# Designing a minibinder around a tyrosine on a DUF1795 protein

A tyrosine on one of the target's loops is the meeting point of this site: the starting binder touches it with its N-terminal tail and with its third and fourth helices. The target is a DUF1795 domain-containing protein from Actinomycetota, and the minibinder is 72 residues long. All structures and binding outcomes here are computed predictions, not measurements.

Target: MRLSSHGLSAVLPSGWEGAFTTAREAPAVRTAAGVTTRAVPSLPTLHLANFALPPDRGDFGSGAVDVMGARHAFVSVLEYGPECVGTALFSEAGLPRHLTAGDFSPRALQRTRSGQAGLQVFFTEAGRAFCLYVVLGHRGNAATLAGEVSRTLANVTIGPAA

Starting binder: MRIPLTQDKKEFIAKEYFPEAYKEYEESGDEEALEKIFEVIQKIVDEMYAKNPKGFFELLEEISEKQEEAER

Backbone model:
């Protein structure tokens, strides 16, 4: 499977699927001057999984990670605004493409779920700031799943926004 | 929302900045009490990110550093 958007591209192995999502328009904000509607900048989020991605899912996989089996993995690559580029938090160079079991922790999840392990890292590539977030369905399979995620990430390309 | 806030950071924030509520959770073992603290934290960080994303990420880096110091 091949997909691309906003200078991100992926060639997915068999059994993997992916999708891009964009930021939704922010809810109206009421101020002293009245109601205002503020459009959220359109920044891509790339989701990858070795299972069927539920269409109603959050940026960090809520809805998807809730239904994962033990041999499943969920990957989110989230872009942040240009103001984040060059900051200490986003100083790591490039998407990590070589993950091992030791890179994952049950505590590195947005919400702890029994048996799951996660990874959250920040990086900059091609002058763009990102967060990589990965959830493994069961920590007991971390060596195998880290290998699958690594092979899938190896086929992710990040270039300038088109 | 695109707030990159893991469980361990939320627990650290709860313990450091909401100590009375966190102590109540610890003494009761009531997971709902912890979830209420997390809801407050989430509302605060959502507002901070919406107003100043760069400042939010600077604060997140500072919190991560404090957490590492406390775990030595």
């Amino acid at each position: 499977m091949r997909l691309s958007s906003h200078g991100l591209s992926a060639v997915l192995p068999s059994g993997w699927e992916g999708a891009f999502t964009t930021a939704r328009e922010a809810p109206a904000v009421r101020t002293a001057a009245g109601v205002t509607t503020r459009a959220v900048p359109s920044l891509p989020t790339l989701h990858l999984a070795n299972f069927a991605l539920p269409p109603d899912r959050g940026d960090f996989g809520s809805g998807a990670v809730d239904v994962m089996g033990a041999r499943h993995a969920f990957v989110s690559v989230l872009e942040y605004g240009p103001e984040c580029v060059g900051t200490a938090l986003f100083s790591e160079a490039g998407l990590p493409r070589h993950l091992t079991a030791g890179d994952f922790s049950p505590r590195a999840l947005q919400r702890t779920r029994s048996g799951q392990a996660g990874l959250q890292v920040f990086f900059t590539e091609a002058g763009r700031a990102f967060c990589l977030y990965v959830v493994l369905g069961h920590r007991g399979n971390a060596a195998t799943l880290a290998g699958e995620v690594s092979r899938t990430l190896a086929n992710v390309t990040i270039g300038p926004a088109a | 929302m695109r707030i990159p806030l893991t469980q361990d950071k939320k627990e650290f924030i709860a313990k450091e900045y909401f100590p009375e509520a966190y102590k109540e959770y610890e003494e009761s073992g009531d997971e709902e009490a912890l979830e209420k603290i997390f809801e407050v934290i989430q509302k605060i960080v959502d507002e901070m990110y919406a107003k100043n994303p760069k400042g939010f990420f600077e604060l997140l880096e500072e919190i991560s550093e404090k957490q590492e110091e406390a775990e030595r």

That tyrosine is the target's Tyr80. The binder's tail runs from it, past the target's Phe60 and Phe122, toward the stretch from Arg107 to Thr112, where the binder's first helix begins. The fourth helix lies against the target's Cys84, Ala88, Leu89 and Phe90. Each trial makes one or more swaps in the running best and is compared with it.

## The tail and first helix

Trial 1. Following P4I, Q7Y and A33L, this binder is predicted to bind less tightly. Its Pro4 rests on the target's Phe60 and Phe122, whereas isoleucine leaves Phe122 for Gln110 and Tyr133. The binder's new Tyr7 leans on the target's Arg107 and Thr112, and position 33 stays off the interface. No single swap can be blamed.

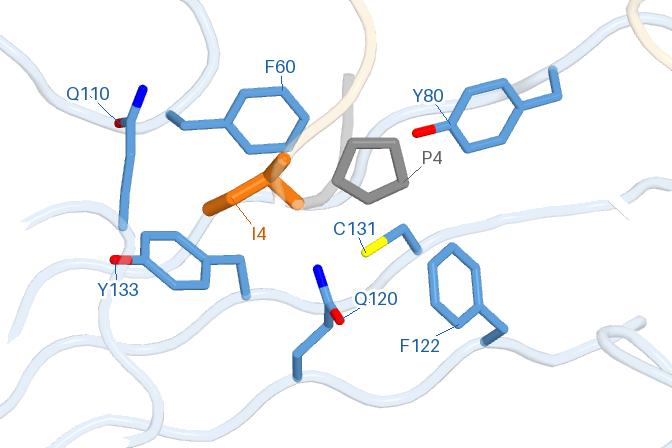
P4I near the target's Phe60, Phe122 and Tyr133, with the old side chain gray, the new one orange and target residues blue. Here and below, any dashes link polar atoms that lie close in one sampled model; the text follows the consensus of the predictions, so the two can differ.

Trial 2. Swap in L5I and D8A and the binder ends up far weaker in the prediction, with no reliable placement on the target. The binder's Leu5 only grazes the target, but Asp8 lies against the target's Arg107. Alanine removes a negative charge beside that positive side chain, a plausible cost, though isoleucine could also disturb the tail.

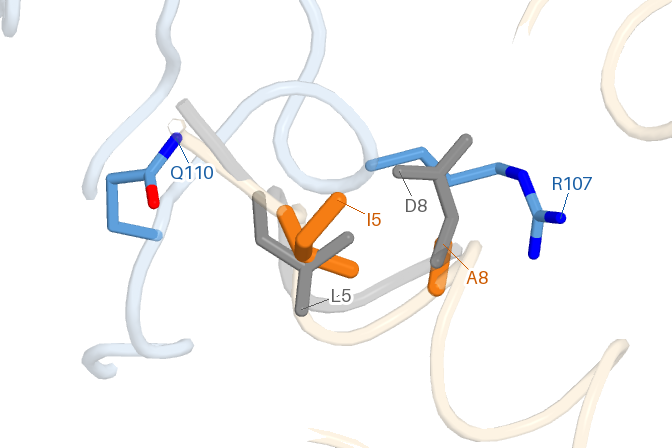
L5I and D8A with the target's Arg107 and Gln110.

## Around the target's Tyr80 and Phe60

Trial 3. In the binder's third helix, Y49N is predicted to weaken binding greatly. The original Tyr49 lies against the target's Tyr80, and with asparagine no convincing complex forms. A small polar amide probably cannot replace the broad surface of an aromatic ring.

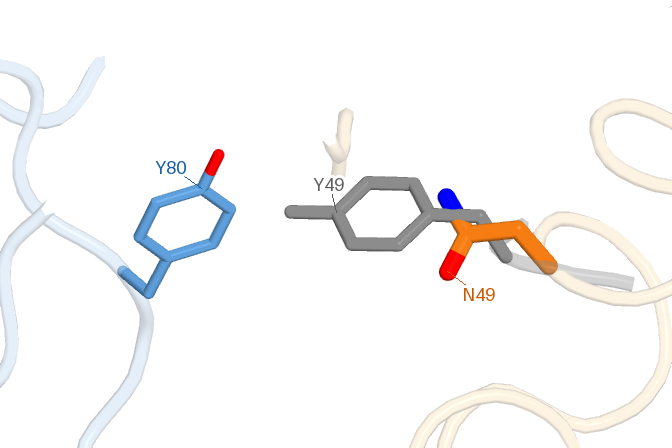
Y49N beside the target's Tyr80.

Trial 4. The I3V variant is predicted to bind more strongly, and it becomes the running best. Both side chains merely brush the target's Phe60 and Gln110. The gains come further along: the binder's Gln7 meets the target's Gln110 and hydrogen-bonds to Thr112, while binder Asp8 adds a backbone bond to target Arg107. Trimming one carbon may let the tail settle more closely.

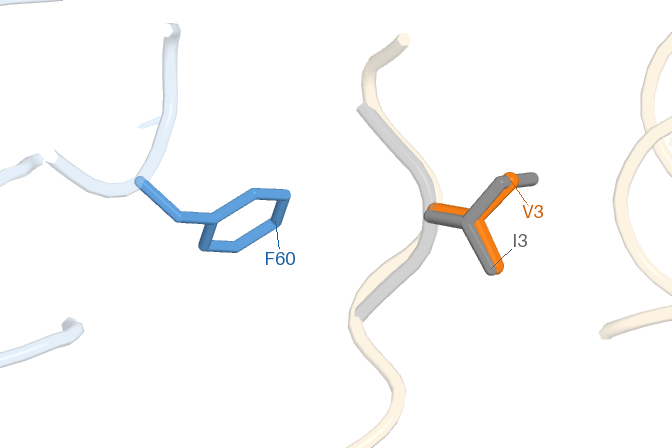
I3V beside the target's Phe60.

Trial 5. For the P4L and K9Q variant, predicted affinity declines steeply, and its position on the target is uncertain. The binder's Lys9 has no steady partner to lose, whereas Pro4 now nestles against the target's Phe60, Tyr80 and Phe122. That makes the proline swap the likelier cause.

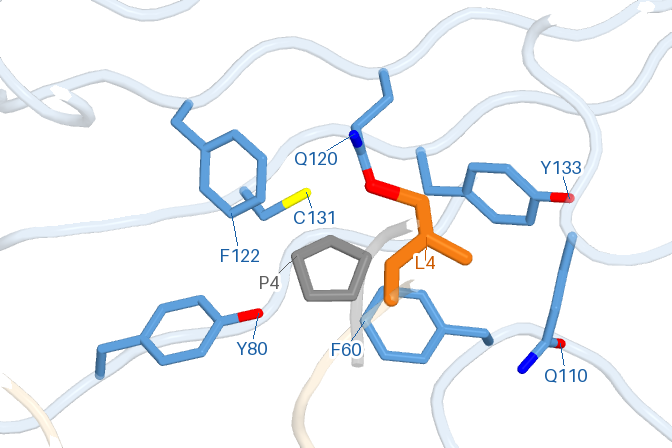
P4L among the target's Phe60, Tyr80 and Phe122.

Trial 6. Predicted binding after V3I, P4I and Q7Y is much reduced. The binder's restored Ile3 reaches the target's Tyr80, but Ile4 gives up both Tyr80 and Phe122 for Leu78 and Tyr133. The binder's Tyr7 covers the target's Arg107 and Thr112 without glutamine's hydrogen bond to the threonine. Undoing the helpful valine probably accounts for part of the loss.

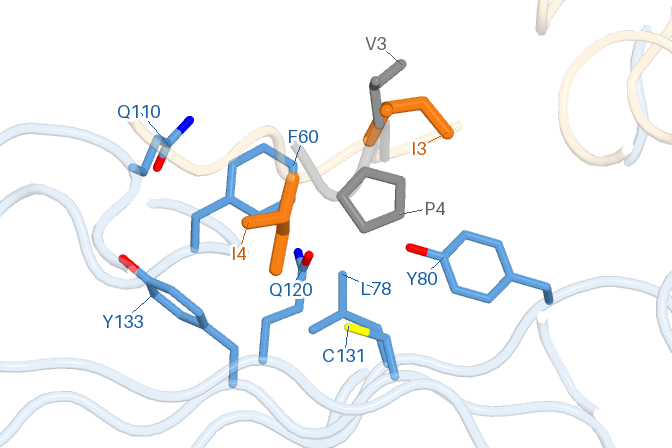
P4I and V3I near the target's Phe60, Leu78, Tyr80 and Tyr133.

## The fourth helix and the target's Leu89

Trial 7. Following L60F, the binder is expected to bind far less tightly. Leucine and phenylalanine both touch the target's Leu89 and Phe122, so these partners do not explain the drop. The larger ring may crowd the tail, since the binder's Arg2 loses its hydrogen bond to the backbone of target Glu79, and binder Thr6 leaves target Leu109.

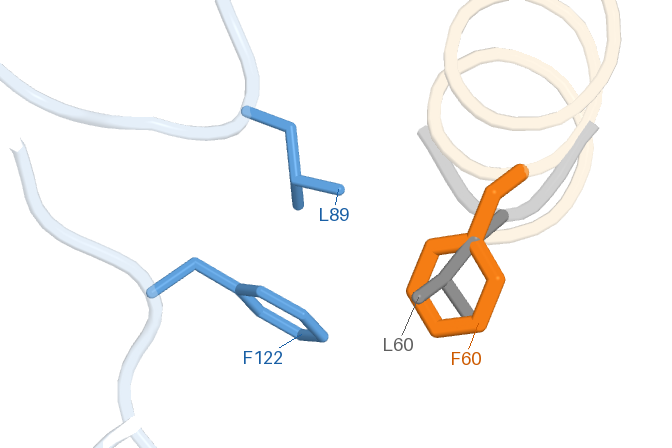
L60F with the target's Leu89 and Phe122.

Trial 8. Swap in L5R, D8E and E61K and the modelled binder ends up much weaker, with no dependable fit to the target. In the running best, the binder's Leu5 backbone bonds to the target's Gln110, Asp8 holds Arg107, and Glu61 rests on Ala88 and Leu89. Arginine at position 5 brings positive charge toward an arginine-bearing stretch of the target, which may be unwelcome. The longer acid at 8 or the reversed charge at 61 could matter too.

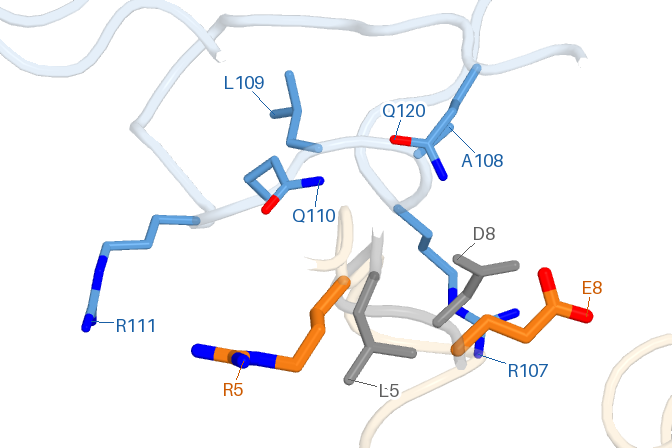
D8E and L5R, laid onto the earlier design's pose, near the target's Arg107, Gln110 and Arg111.

## The target's Gln120 and Arg107

Trial 9. Together, K9Q and P53S in the binder are predicted to strengthen binding, and both are carried forward. The binder's Gln9 hydrogen-bonds to the target's Gln120, where lysine had no steady contact, and binder Asp8 gains a salt bridge to target Arg107. Position 53 skims the target's Glu83 either way. Amides pair well, so glutamine is an attractive explanation, but serine may share the credit.

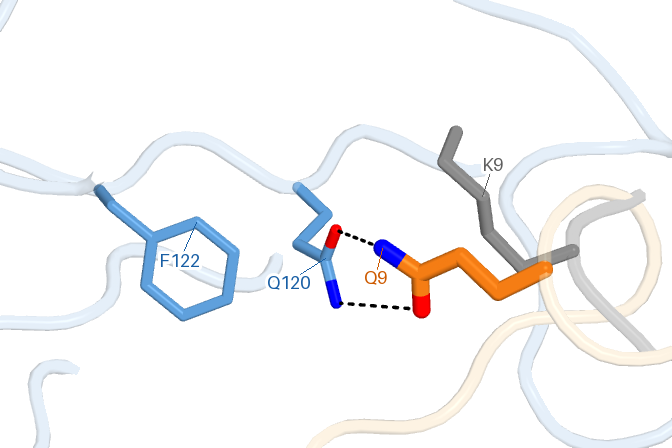
K9Q near the target's Gln120 and Phe122.

Trial 10. The P4L, Q7Y and F12A variant is expected to bind far more weakly than the running best, and it finds no trustworthy pose. It replaces the binder's Pro4 among the target's aromatic rings, and its Gln7, which bonds to the target's Thr112. The binder's Phe12 has no steady target contact, though shrinking it might loosen the binder's own fold.

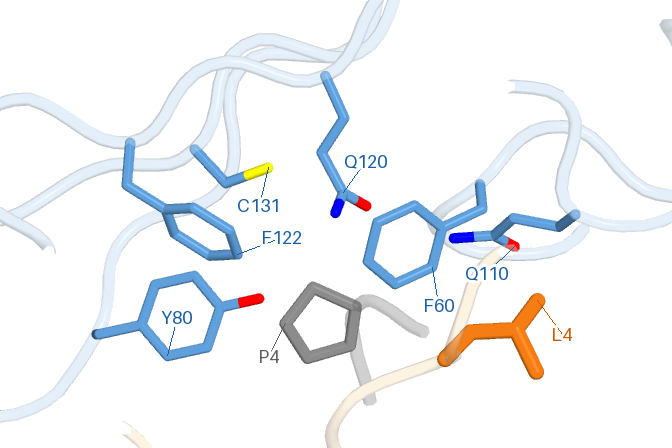
P4L among the target's Phe60, Tyr80 and Phe122.

Trial 11. For the M1G, Q7Y and A50Y variant, computed affinity improves, making it the running best. The binder's Tyr7 spreads over the target's Arg107 and Thr112 and keeps the backbone bond to Leu109. Aromatic rings often sit well against arginine. The binder's Gly1 and Tyr50 hardly touch the target, yet neither can be ruled out, and the tail trades a backbone bond to target Gln120 for one to Gln110. Every earlier trial with Q7Y also replaced Pro4, which may have masked a benefit.

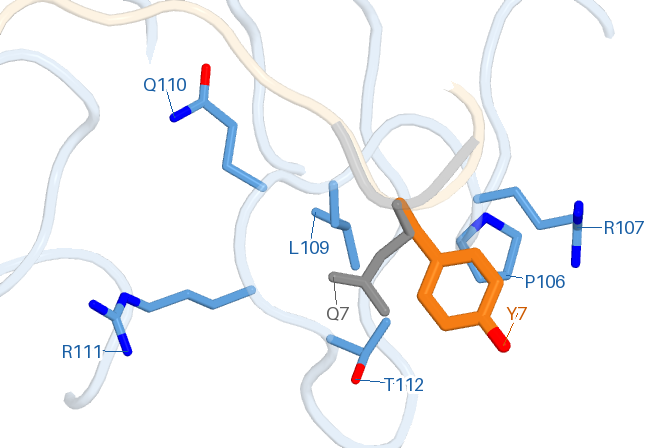
Q7Y beside the target's Arg107, Leu109 and Thr112.

## The tail's backbone and the helices behind it

Trial 12. Predicted binding after P4L, A21L and F56V is reduced. The binder's Leu4 trades the target's Tyr80 and Phe122 for Gln110, Gln120 and Tyr133. Nearby, binder Arg2 loses target Ala23 and Thr45, and binder Val3 loses its backbone bond to target Gln110. Positions 21 and 56 have no steady target contact before or after.

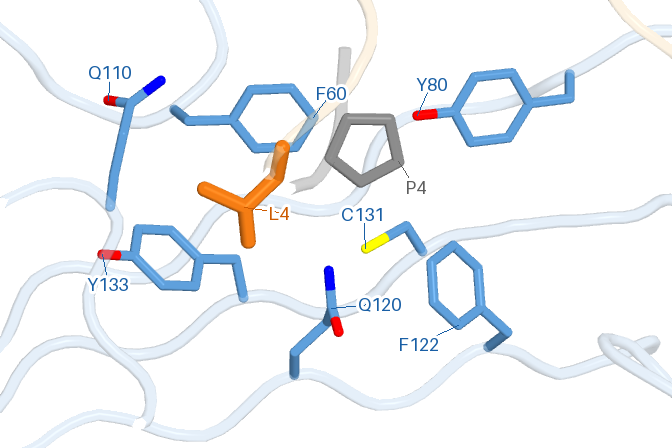
P4L near the target's Phe60, Gln110, Phe122 and Tyr133.

Trial 13. Following P4L alone, the binder is predicted to bind less tightly, which isolates the effect of this swap. Leucine again abandons the target's Tyr80 and Phe122. It gains a backbone bond to the target's Gln120, but the binder's Val3 and Leu5 lose theirs to Gln110. Proline's compact ring probably both fits the aromatic patch and holds the tail in shape, which would account for isoleucine faring poorly too.

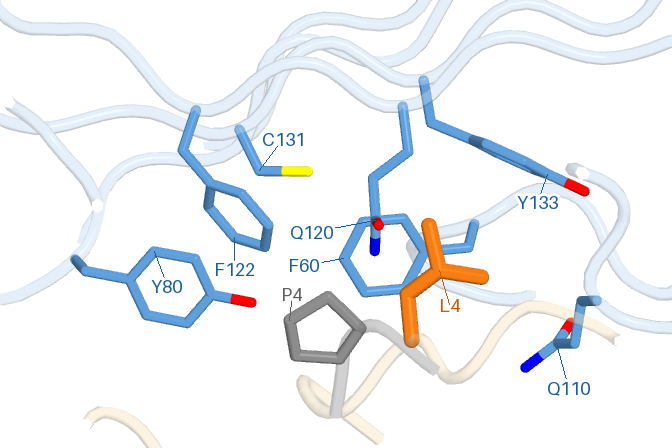
P4L with the target's Tyr80, Gln110, Gln120 and Phe122.

Trial 14. Swap in G1Y and V3S and the binder is expected to end up far weaker. Its Tyr1 only brushes the target's Asp59 and Phe60, and Ser3 lacks valine's backbone bond to target Gln110. Binder Arg2 gains a salt bridge to target Asp59, evidently not enough to compensate. Valine's branching may keep the tail extended, though the bulky new first residue could also be responsible.

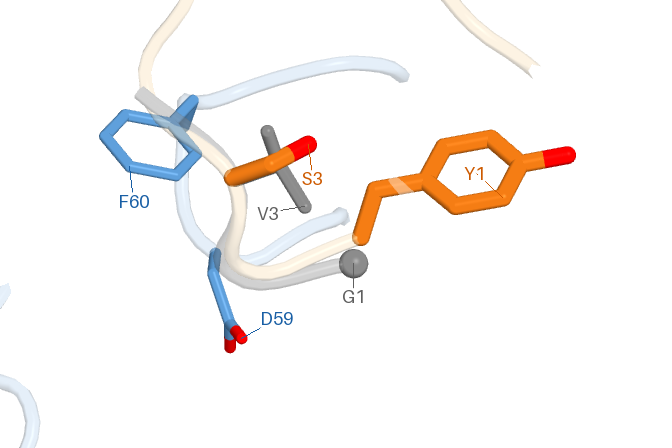
V3S and G1Y near the target's Asp59 and Phe60.

Trial 15. In the fourth helix, S64P is predicted to weaken the binder's hold sharply. Neither residue steadily touches the target, but proline cannot donate the backbone hydrogen bond a helix needs. A distortion may travel to the interface, where binder Pro4 leaves target Tyr80 and binder Val3 loses its bond to target Gln110.

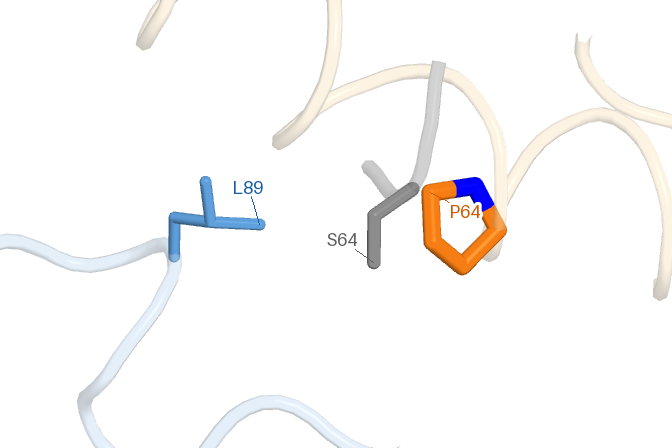
S64P with the target's Leu89.

Trial 16. The P4L, E20D and A33L variant is predicted to show much weaker binding than the running best. The binder's Leu4 again leaves the target's Tyr80 and Phe122, and the tail's backbone bonds to Gln110 vanish. Positions 20 and 33 lie off the interface, so the steeper fall than with P4L alone may reflect effects within the binder's helices.

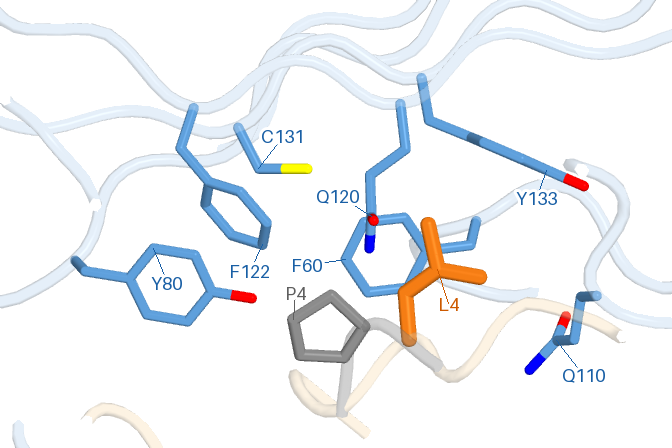
P4L near the target's Tyr80, Gln110, Phe122 and Tyr133.

## What this target wants

The best design comes from trial 11 and carries M1G, I3V, Q7Y, K9Q, A50Y and P53S. It is predicted to bind far better than the start, with a confidently modelled interface.

Final binder: GRVPLTYDQKEFIAKEYFPEAYKEYEESGDEEALEKIFEVIQKIVDEMYYKNSKGFFELLEEISEKQEEAER

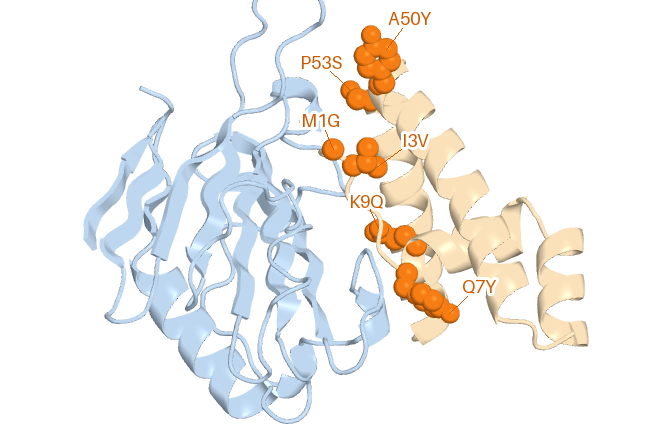
The final complex, with the target pale blue, the binder pale orange and side chains that differ from the start as orange spheres.

The predictions favor a precisely shaped binder tail. Arginine at position 2 hydrogen-bonds to the target's Thr45 and the backbone of Glu79 and Tyr80. Valine suits position 3 better than isoleucine, and proline at 4 fits the target's Phe60, Tyr80 and Phe122, with the backbone on either side bonded to Gln110.

In the first helix, the favored design sets tyrosine at 7 and acids at 8 and 11 against the target's Arg107, with glutamine at 9 facing Gln120, though these were never tested singly. The later helices supply hydrophobic surface: aromatic rings at 49 and 57 against the target's Tyr80, and leucine at 60 against Leu89 and Phe122.

The predictions argue against replacing Pro4 with leucine or isoleucine, putting a small polar residue at 49, enlarging Leu60 to phenylalanine, or placing proline in the middle of the fourth helix.